The target is a PadR family transcriptional regulator from unclassified Halobacteriales, possibly just one domain of it.

Target sequence: MSHQRLDETADETAAALVETLRSHGAGEEDPAAVTAEILTETERSIEDADPLQIDHGLVTQSLEELLLMFVGLRTNDASGKGIMEDLDRFLGVQPSPGTVYPTLHDLDERGLLDVHELVQTKEYLIDDEGAAAQALREAARQHRAMGQLFQRALEDIGDQ

Starting minibinder: MSERERRLAELEAKIEVAKRDFLEAYRRLQEEGPDDRKARIAKNNHARRLRILIEQYREVLRQ

Predicted starting complex, target first:
Amino acid sequence: MSHQRLDETADETAAALVETLRSHGAGEEDPAAVTAEILTETERSIEDADPLQIDHGLVTQSLEELLLMFVGLRTNDASGKGIMEDLDRFLGVQPSPGTVYPTLHDLDERGLLDVHELVQTKEYLIDDEGAAAQALREAARQHRAMGQLFQRALEDIGDQ
Amino acid sequence: MSERERRLAELEAKIEVAKRDFLEAYRRLQEEGPDDRKARIAKNNHARRLRILIEQYREVLRQ
Repeated sequence: MSHQRLDETADETAAALVETLRSHGAGEEDPAAVTAEILTETERSIEDADPLQIDHGLVTQSLEELLLMFVGLRTNDASGKGIMEDLDRFLGVQPSPGTVYPTLHDLDERGLLDVHELVQTKEYLIDDEGAAAQALREAARQHRAMGQLFQRALEDIGDQ
Repeated sequence: MSERERRLAELEAKIEVAKRDFLEAYRRLQEEGPDDRKARIAKNNHARRLRILIEQYREVLRQ
């Protein structure tokens, strides 16, 4: 039995796996469909948030968590380009590639993302789902705390 | 065992796990319904992982 015959069987196996993905609807959904649903729900839940606008400085402070969110929510093709498109489309910000790509690299080194080099692109997956969820929860807690602090101060400082 | 054969075997093992996980996530989505967002996300993430592994496997086959 030659190695050529084993390679031909492997090719047939790979083709069957691609068909399994296709027959189960993989790749049919808009890459950002889930993200769009969550953003719409967020806008509906926040008074005066149409459209949702986030200051560039706040995006920079939470960039790691935003990248984890976009990678985790994308239905397919979570490339660096796709993630940058999501930042622009959903948050109206365009951080430079010189900021975004090193941050993705750092997340990969820390075990929060896994990077896969393909022929023409890099794709990112959540690696440690627990750690990613914890990072998002911590960010949400911090931002909520800051917002509540300001709201309480306004009750006292107000026009009166 | 050659380096190529070792790499193919490693990918085959990862693909078996990823295929199982994808099919389970797909089954769960069918049970929960198309509006269950957690099930949709799980199915999508497992599909992406399987696709990436298949592409890596095919790349090694071309060597």

Nothing here is measured: every structure and every effect on binding is a computed prediction.

## Round 1

Should R4K and K43L be adopted, the target is predicted to be held more weakly. On the binder's first helix, Arg4 forms a salt bridge with the target's Asp7, which the shorter lysine fails to keep. Leu43, on the second helix, only grazes the target, as Lys43 does. The binder also shifts, and the starting design remains the running best.

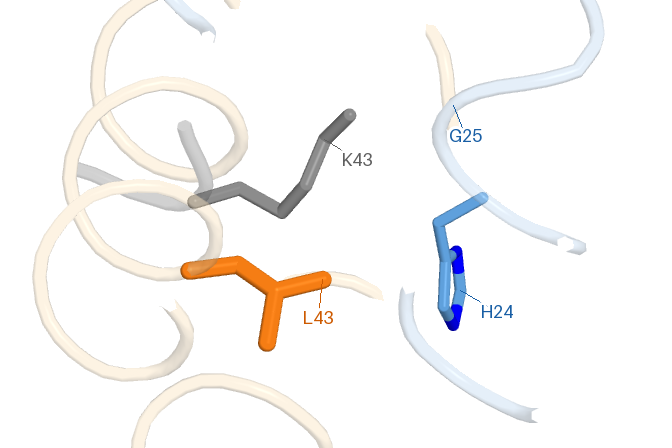
K43L near the target's His24 and Gly25, with the old side chain gray, the new one orange and target residues blue. Here and below, any dashes link polar atoms that lie close in one sampled model; the text counts only contacts that most of the models share.

## Round 2

If R40N, R49A and I52Q are introduced, predicted binding weakens sharply. The binder's Arg40 normally pairs with the target's Glu37, while its Arg49 and Ile52 rest on the target's strand residue Leu125. Losing a charge and nonpolar surface together is a plausible cause, but the variant has no reliable pose to inspect.

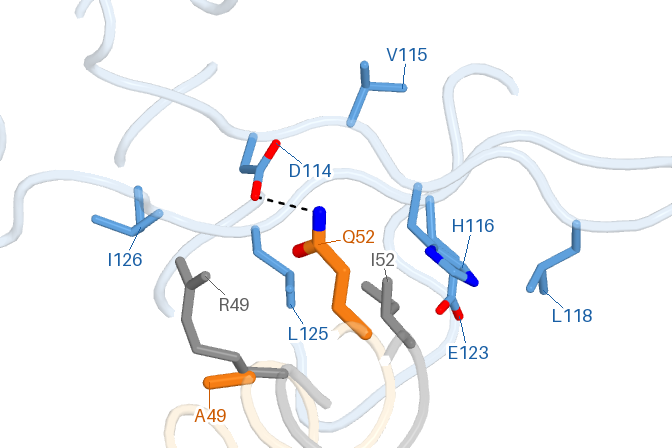
I52Q and R49A by the target's His116, Leu118 and Leu125.

## Round 3

In the F22L, N44I, R58E variant, modelled binding is far weaker. The binder's Phe22 lies against the target's Leu21 and His24; the smaller leucine meets Leu17 instead, in a shifted pose. Ile44 retains the contact with the target's Thr75, while Glu58 gives up the one with Ala14.

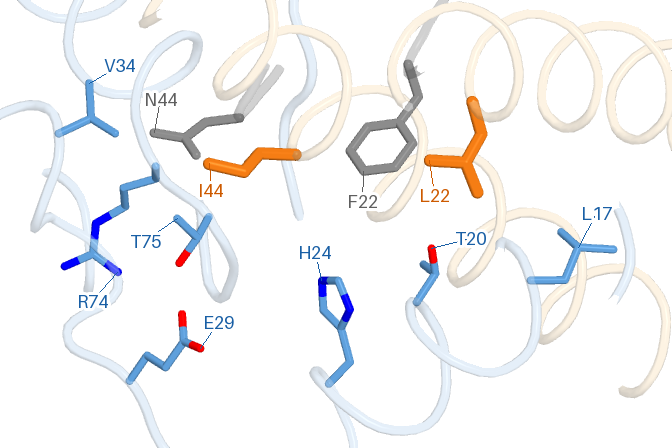
N44I and F22L, with the target's Leu17, His24 and Thr75.

## Round 4

Were the binder to take on A42R, L50F and R58E, the predicted result would be better binding. Arg42 reaches the target's Glu129 for a salt bridge that alanine cannot make. Phe50 extends leucine's contact with the target's Leu21 to Leu17 and Thr20, covering more of that helix. Glu58 hardly touches anything, so the other two look like the contributors. All three carry forward.

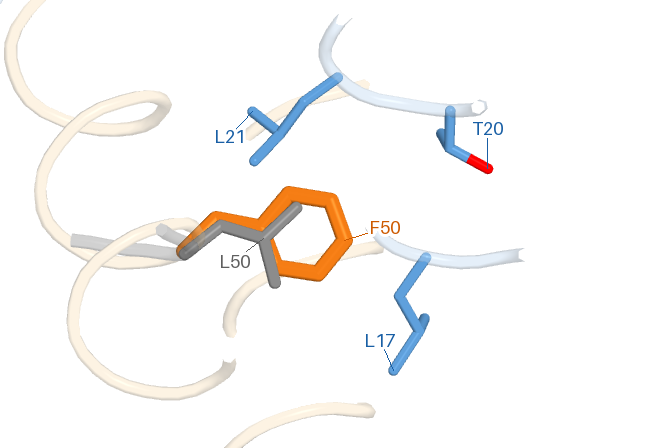
L50F beside the target's Leu17, Thr20 and Leu21.

## Round 5

Should R49I and I54L be adopted, expect a looser hold than the running best's. Ile49 stays on the target's Leu125 but cannot replace arginine's hydrogen bond to the Ile126 backbone. Leu54 trades the target's Leu21 for Val18, and the pose moves, suggesting that side-chain shape matters here.

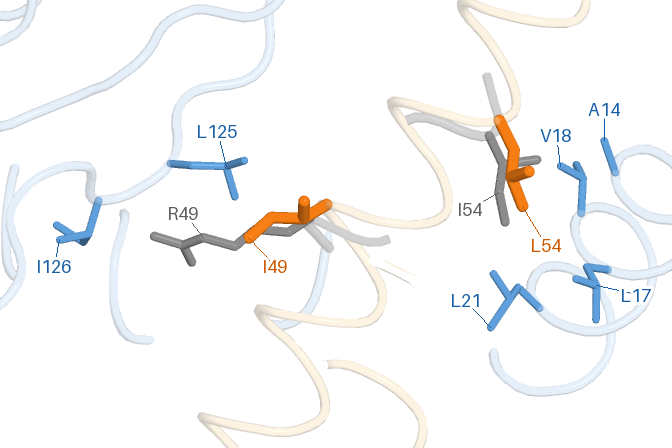
I54L and R49I, with the target's Val18, Leu21, Leu125 and Ile126.

## Round 6

If N45M, R49F and Y57F are introduced, predicted binding improves. Met45 packs against the target's Glu129, where asparagine only brushes a nearby loop. Phe49 also forfeits the backbone hydrogen bond, but spans the target's His116 and Leu125, so a broad ring may compensate. Phe57 sits on the target's Ala10 and Ala14 just as tyrosine does. All three stay.

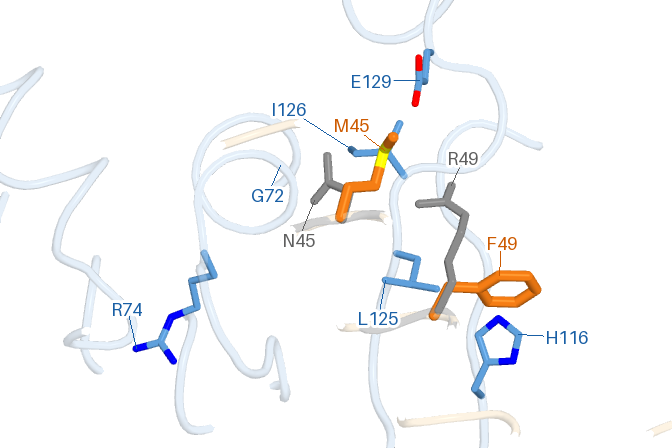
R49F and N45M by the target's His116, Leu125 and Glu129.

## Round 7

In the R37L, K43Y variant, computed binding is stronger. Lys43 has no lasting contact, whereas Tyr43 hydrogen bonds to the target's backbone at His24, Gly25 and Ala26, where a helix gives way to a loop. That probably outweighs losing Arg37's salt bridges to the target's Glu37 and Glu41, which Leu37 merely skims. This becomes the running best.

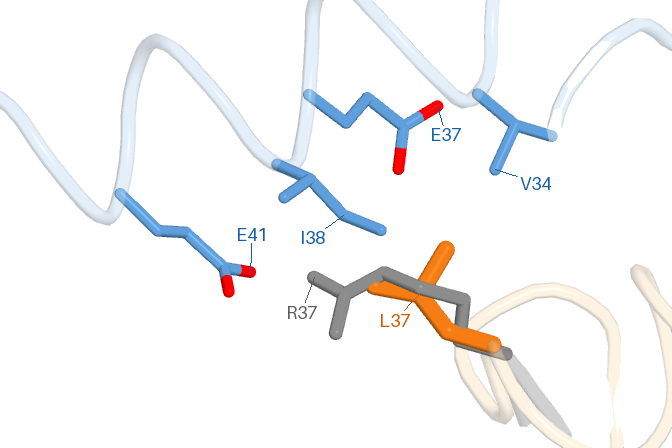
R37L facing the target's Val34, Glu37, Ile38 and Glu41.

## Round 8

Were the binder to take on K19Y and R42A, the result would be a large predicted loss, with no trustworthy pose. Lys19 only grazes the target's Leu17 and Thr20, and tyrosine may be too bulky there. Ala42 necessarily removes the salt bridge to the target's Glu129, although the starting design docks without it.

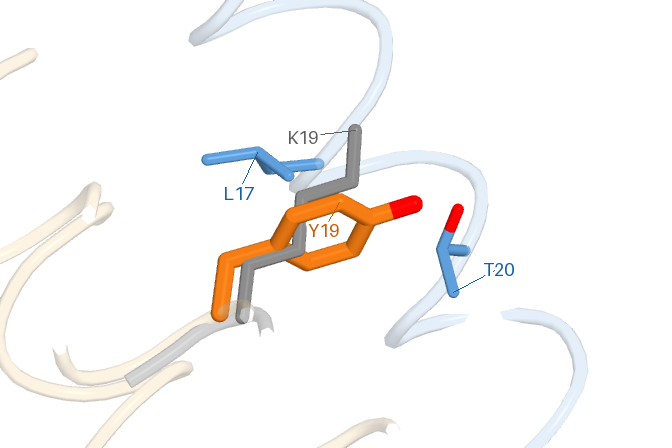
K19Y near the target's Leu17 and Thr20.

## Round 9

Should Y26E and F50Y be adopted, the modelled hold becomes much weaker. Glu26 abandons the packing that the binder's Tyr26 makes on the target's His24. Tyr50 slides from the target's Leu21 toward Thr13, perhaps because a hydroxyl is awkward to bury among leucines.

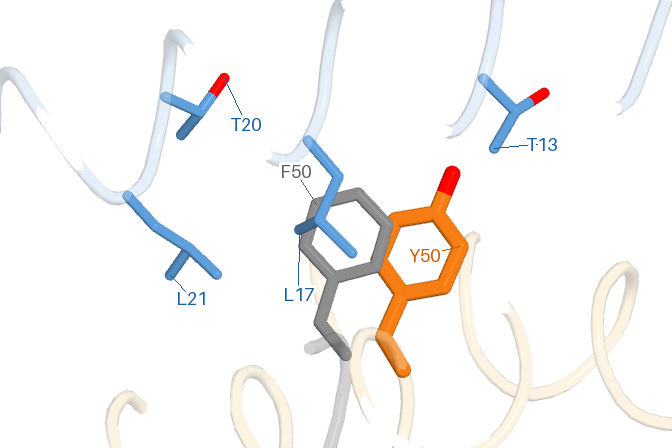
F50Y with the target's Thr13, Leu17, Thr20 and Leu21.

## Round 10

If L23F, F50D and E55D are introduced, predicted binding drops steeply. Asp50 still touches the target's Leu17 and Leu21, but putting a carboxylate against hydrocarbon is likely costly. The shorter Asp55 no longer reaches the target's Leu118, and position 23 moves from the target's His24 to Thr20.

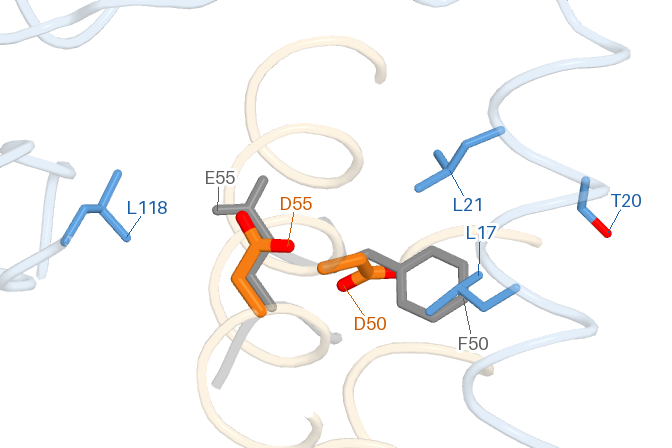
F50D and E55D by the target's Leu17, Leu21 and Leu118.

## Round 11

In the K19S, Y26L variant, computed binding is much weaker. Serine, like lysine, makes only glancing contact. Leu26 does not reproduce tyrosine's packing on the target's His24, and the binder's Phe22 leaves that histidine too. As in round 9, this hints that the two rings work together.

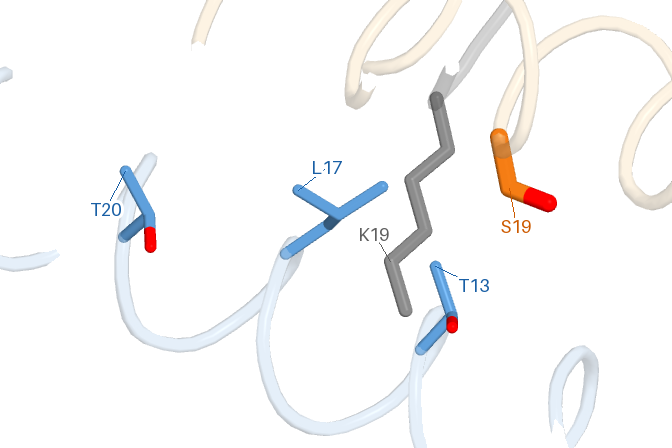
K19S near the target's Thr13, Leu17 and Thr20.

## Round 12

Were the binder to take on F22I, R42S and E58K, the prediction would be a major loss of binding. Ile22 loses phenylalanine's contacts with the target's Leu21 and His24, Ser42 cannot pair with the target's Glu129, and Lys58 finds no partner. With two likely anchors gone, the binder settles differently.

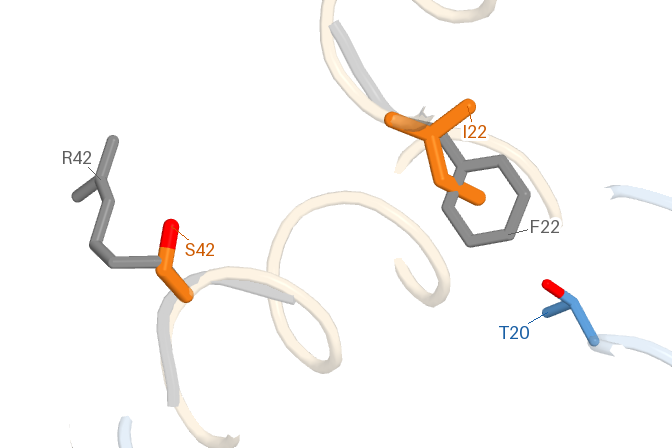
F22I and R42S with the target's Thr20, the old binder overlaid on the new pose.

## Round 13

Should R42N and I52Y be adopted, the target is expected to be held far more weakly. Neutral Asn42 drops the salt bridge to the target's Glu129. The binder's Ile52 nestles among the target's His116, Leu118 and Leu125, but tyrosine keeps only His116, suggesting that the ring fits poorly.

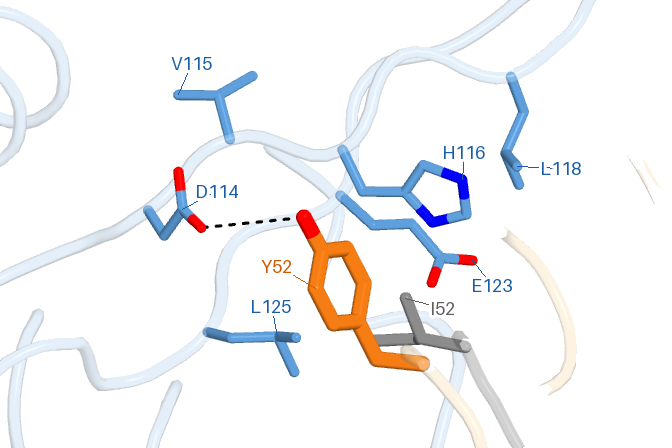
I52Y by the target's His116, Leu118 and Leu125.

## Round 14

If R42K, R48H and R51Q are introduced, modelled binding weakens greatly. Lys42 preserves the salt bridge to the target's Glu129, so suspicion falls on the other two. Arg48 hydrogen bonds to the target's backbone at Val71, Arg74 and Tyr124; the shorter histidine loses these and bonds to Glu123 instead. Gln51 gives up arginine's salt bridge to that same glutamate.

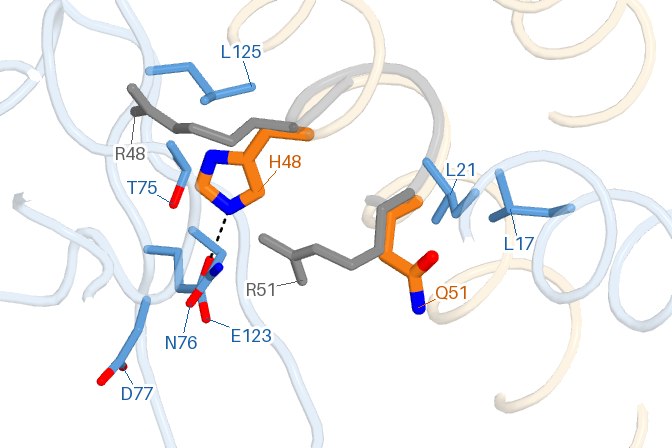
R48H and R51Q, with the target's Thr75, Asn76, Glu123 and Leu125.

## Round 15

In the E12L, I54V variant, predicted binding is stronger. Leu12 just brushes the target's Thr13, where glutamate has no contact, and Val54 keeps isoleucine's contacts with the target's Leu17 and Leu21. These changes explain little, though the smaller valine may allow closer seating: the binder's Arg51 now hydrogen bonds to the target's Asn76 backbone. Both mutations are kept.

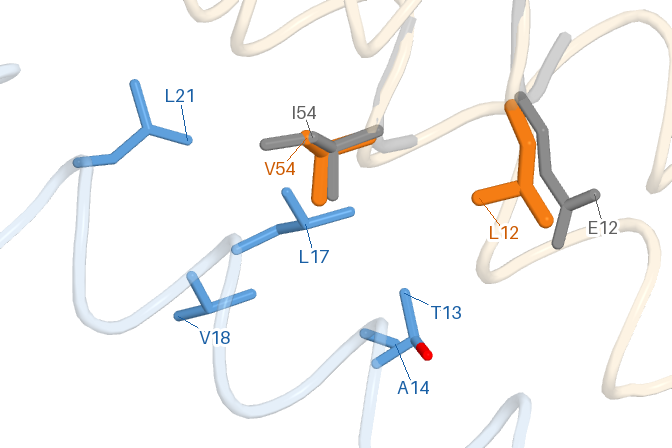
I54V and E12L along the target's Thr13, Leu17 and Leu21.

## Round 16

Were the binder to take on F50L, E55R and Q56E, the computed result would be weaker binding. Arg55 gains a salt bridge to the target's Asp77, and Glu56 a hydrogen bond to its His116. Leu50, however, retains only the target's Leu21, releasing Leu17 and Thr20. The new polar contacts apparently do not repay the lost packing.

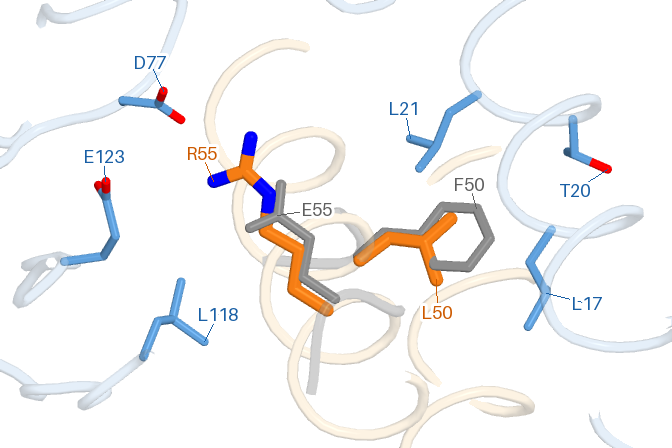
F50L and E55R, with the target's Leu17, Thr20, Leu21 and Asp77.

## Round 17

Should L12Y, Y43F and L61H be adopted, the predicted hold is far weaker. Without its hydroxyl, Phe43 loses the hydrogen bonds to the target's His24–Ala26 backbone and rests on Leu21 in an altered pose. His61 lets go of the target's Ala10, and Tyr12 makes no steady contact.

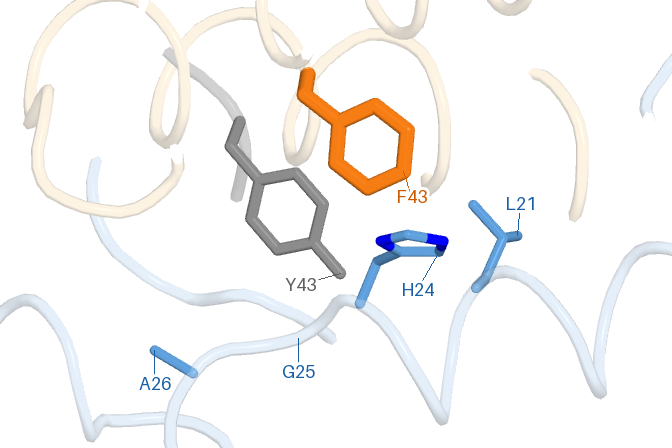
Y43F by the target's Leu21, His24, Gly25 and Ala26.

## What the predictions favor

The best design comes from round 15 and is predicted to bind far better than the start, with a confidently modelled interface. It carries E12L, R37L, A42R, K43Y, N45M, R49F, L50F, I54V, Y57F and R58E.

Final sequence: MSERERRLAELLAKIEVAKRDFLEAYRRLQEEGPDDLKARIRYNMHARFFRILVEQFEEVLRQ

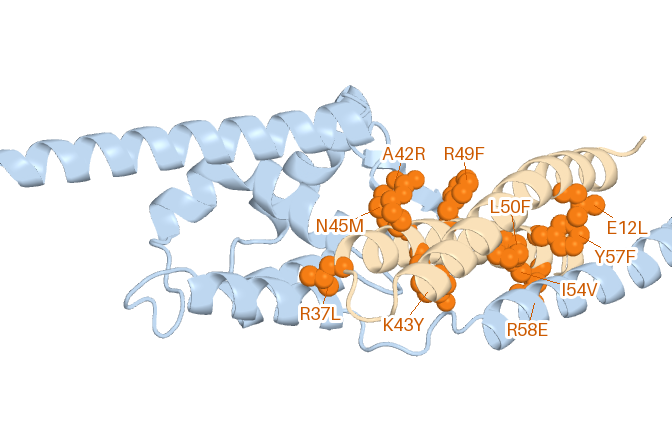
The final complex, target pale blue and binder pale orange, with side chains that differ from the start as orange spheres.

Every round changes several residues, so individual preferences are inferences. The predictions favor nonpolar cover for the target's helix around Leu17 and Leu21, supplied by the binder's Phe50 and a compact Val54, with Phe57 and Leu61 farther along at the target's Ala10. The target's His24 suits the binder's aromatic Phe22 and Tyr26. Its strand surface at His116, Leu118 and Leu125 suits a ring at binder position 49 and a branched aliphatic residue at 52.

The favored polar anchors are the binder's Arg48 and Tyr43, which hydrogen bond to the target's backbone, and its Arg42 and Arg51, which pair with the target's Glu129 and Glu123. Binder Arg4 and Arg40 add further salt bridges, though Arg37's appear dispensable.

The models argue against a smaller or more polar residue at binder position 50, removing the rings at 22 or 26, dropping the hydroxyl at 43, shortening 48, neutralizing 42, or putting a polar or bulky side chain at 52.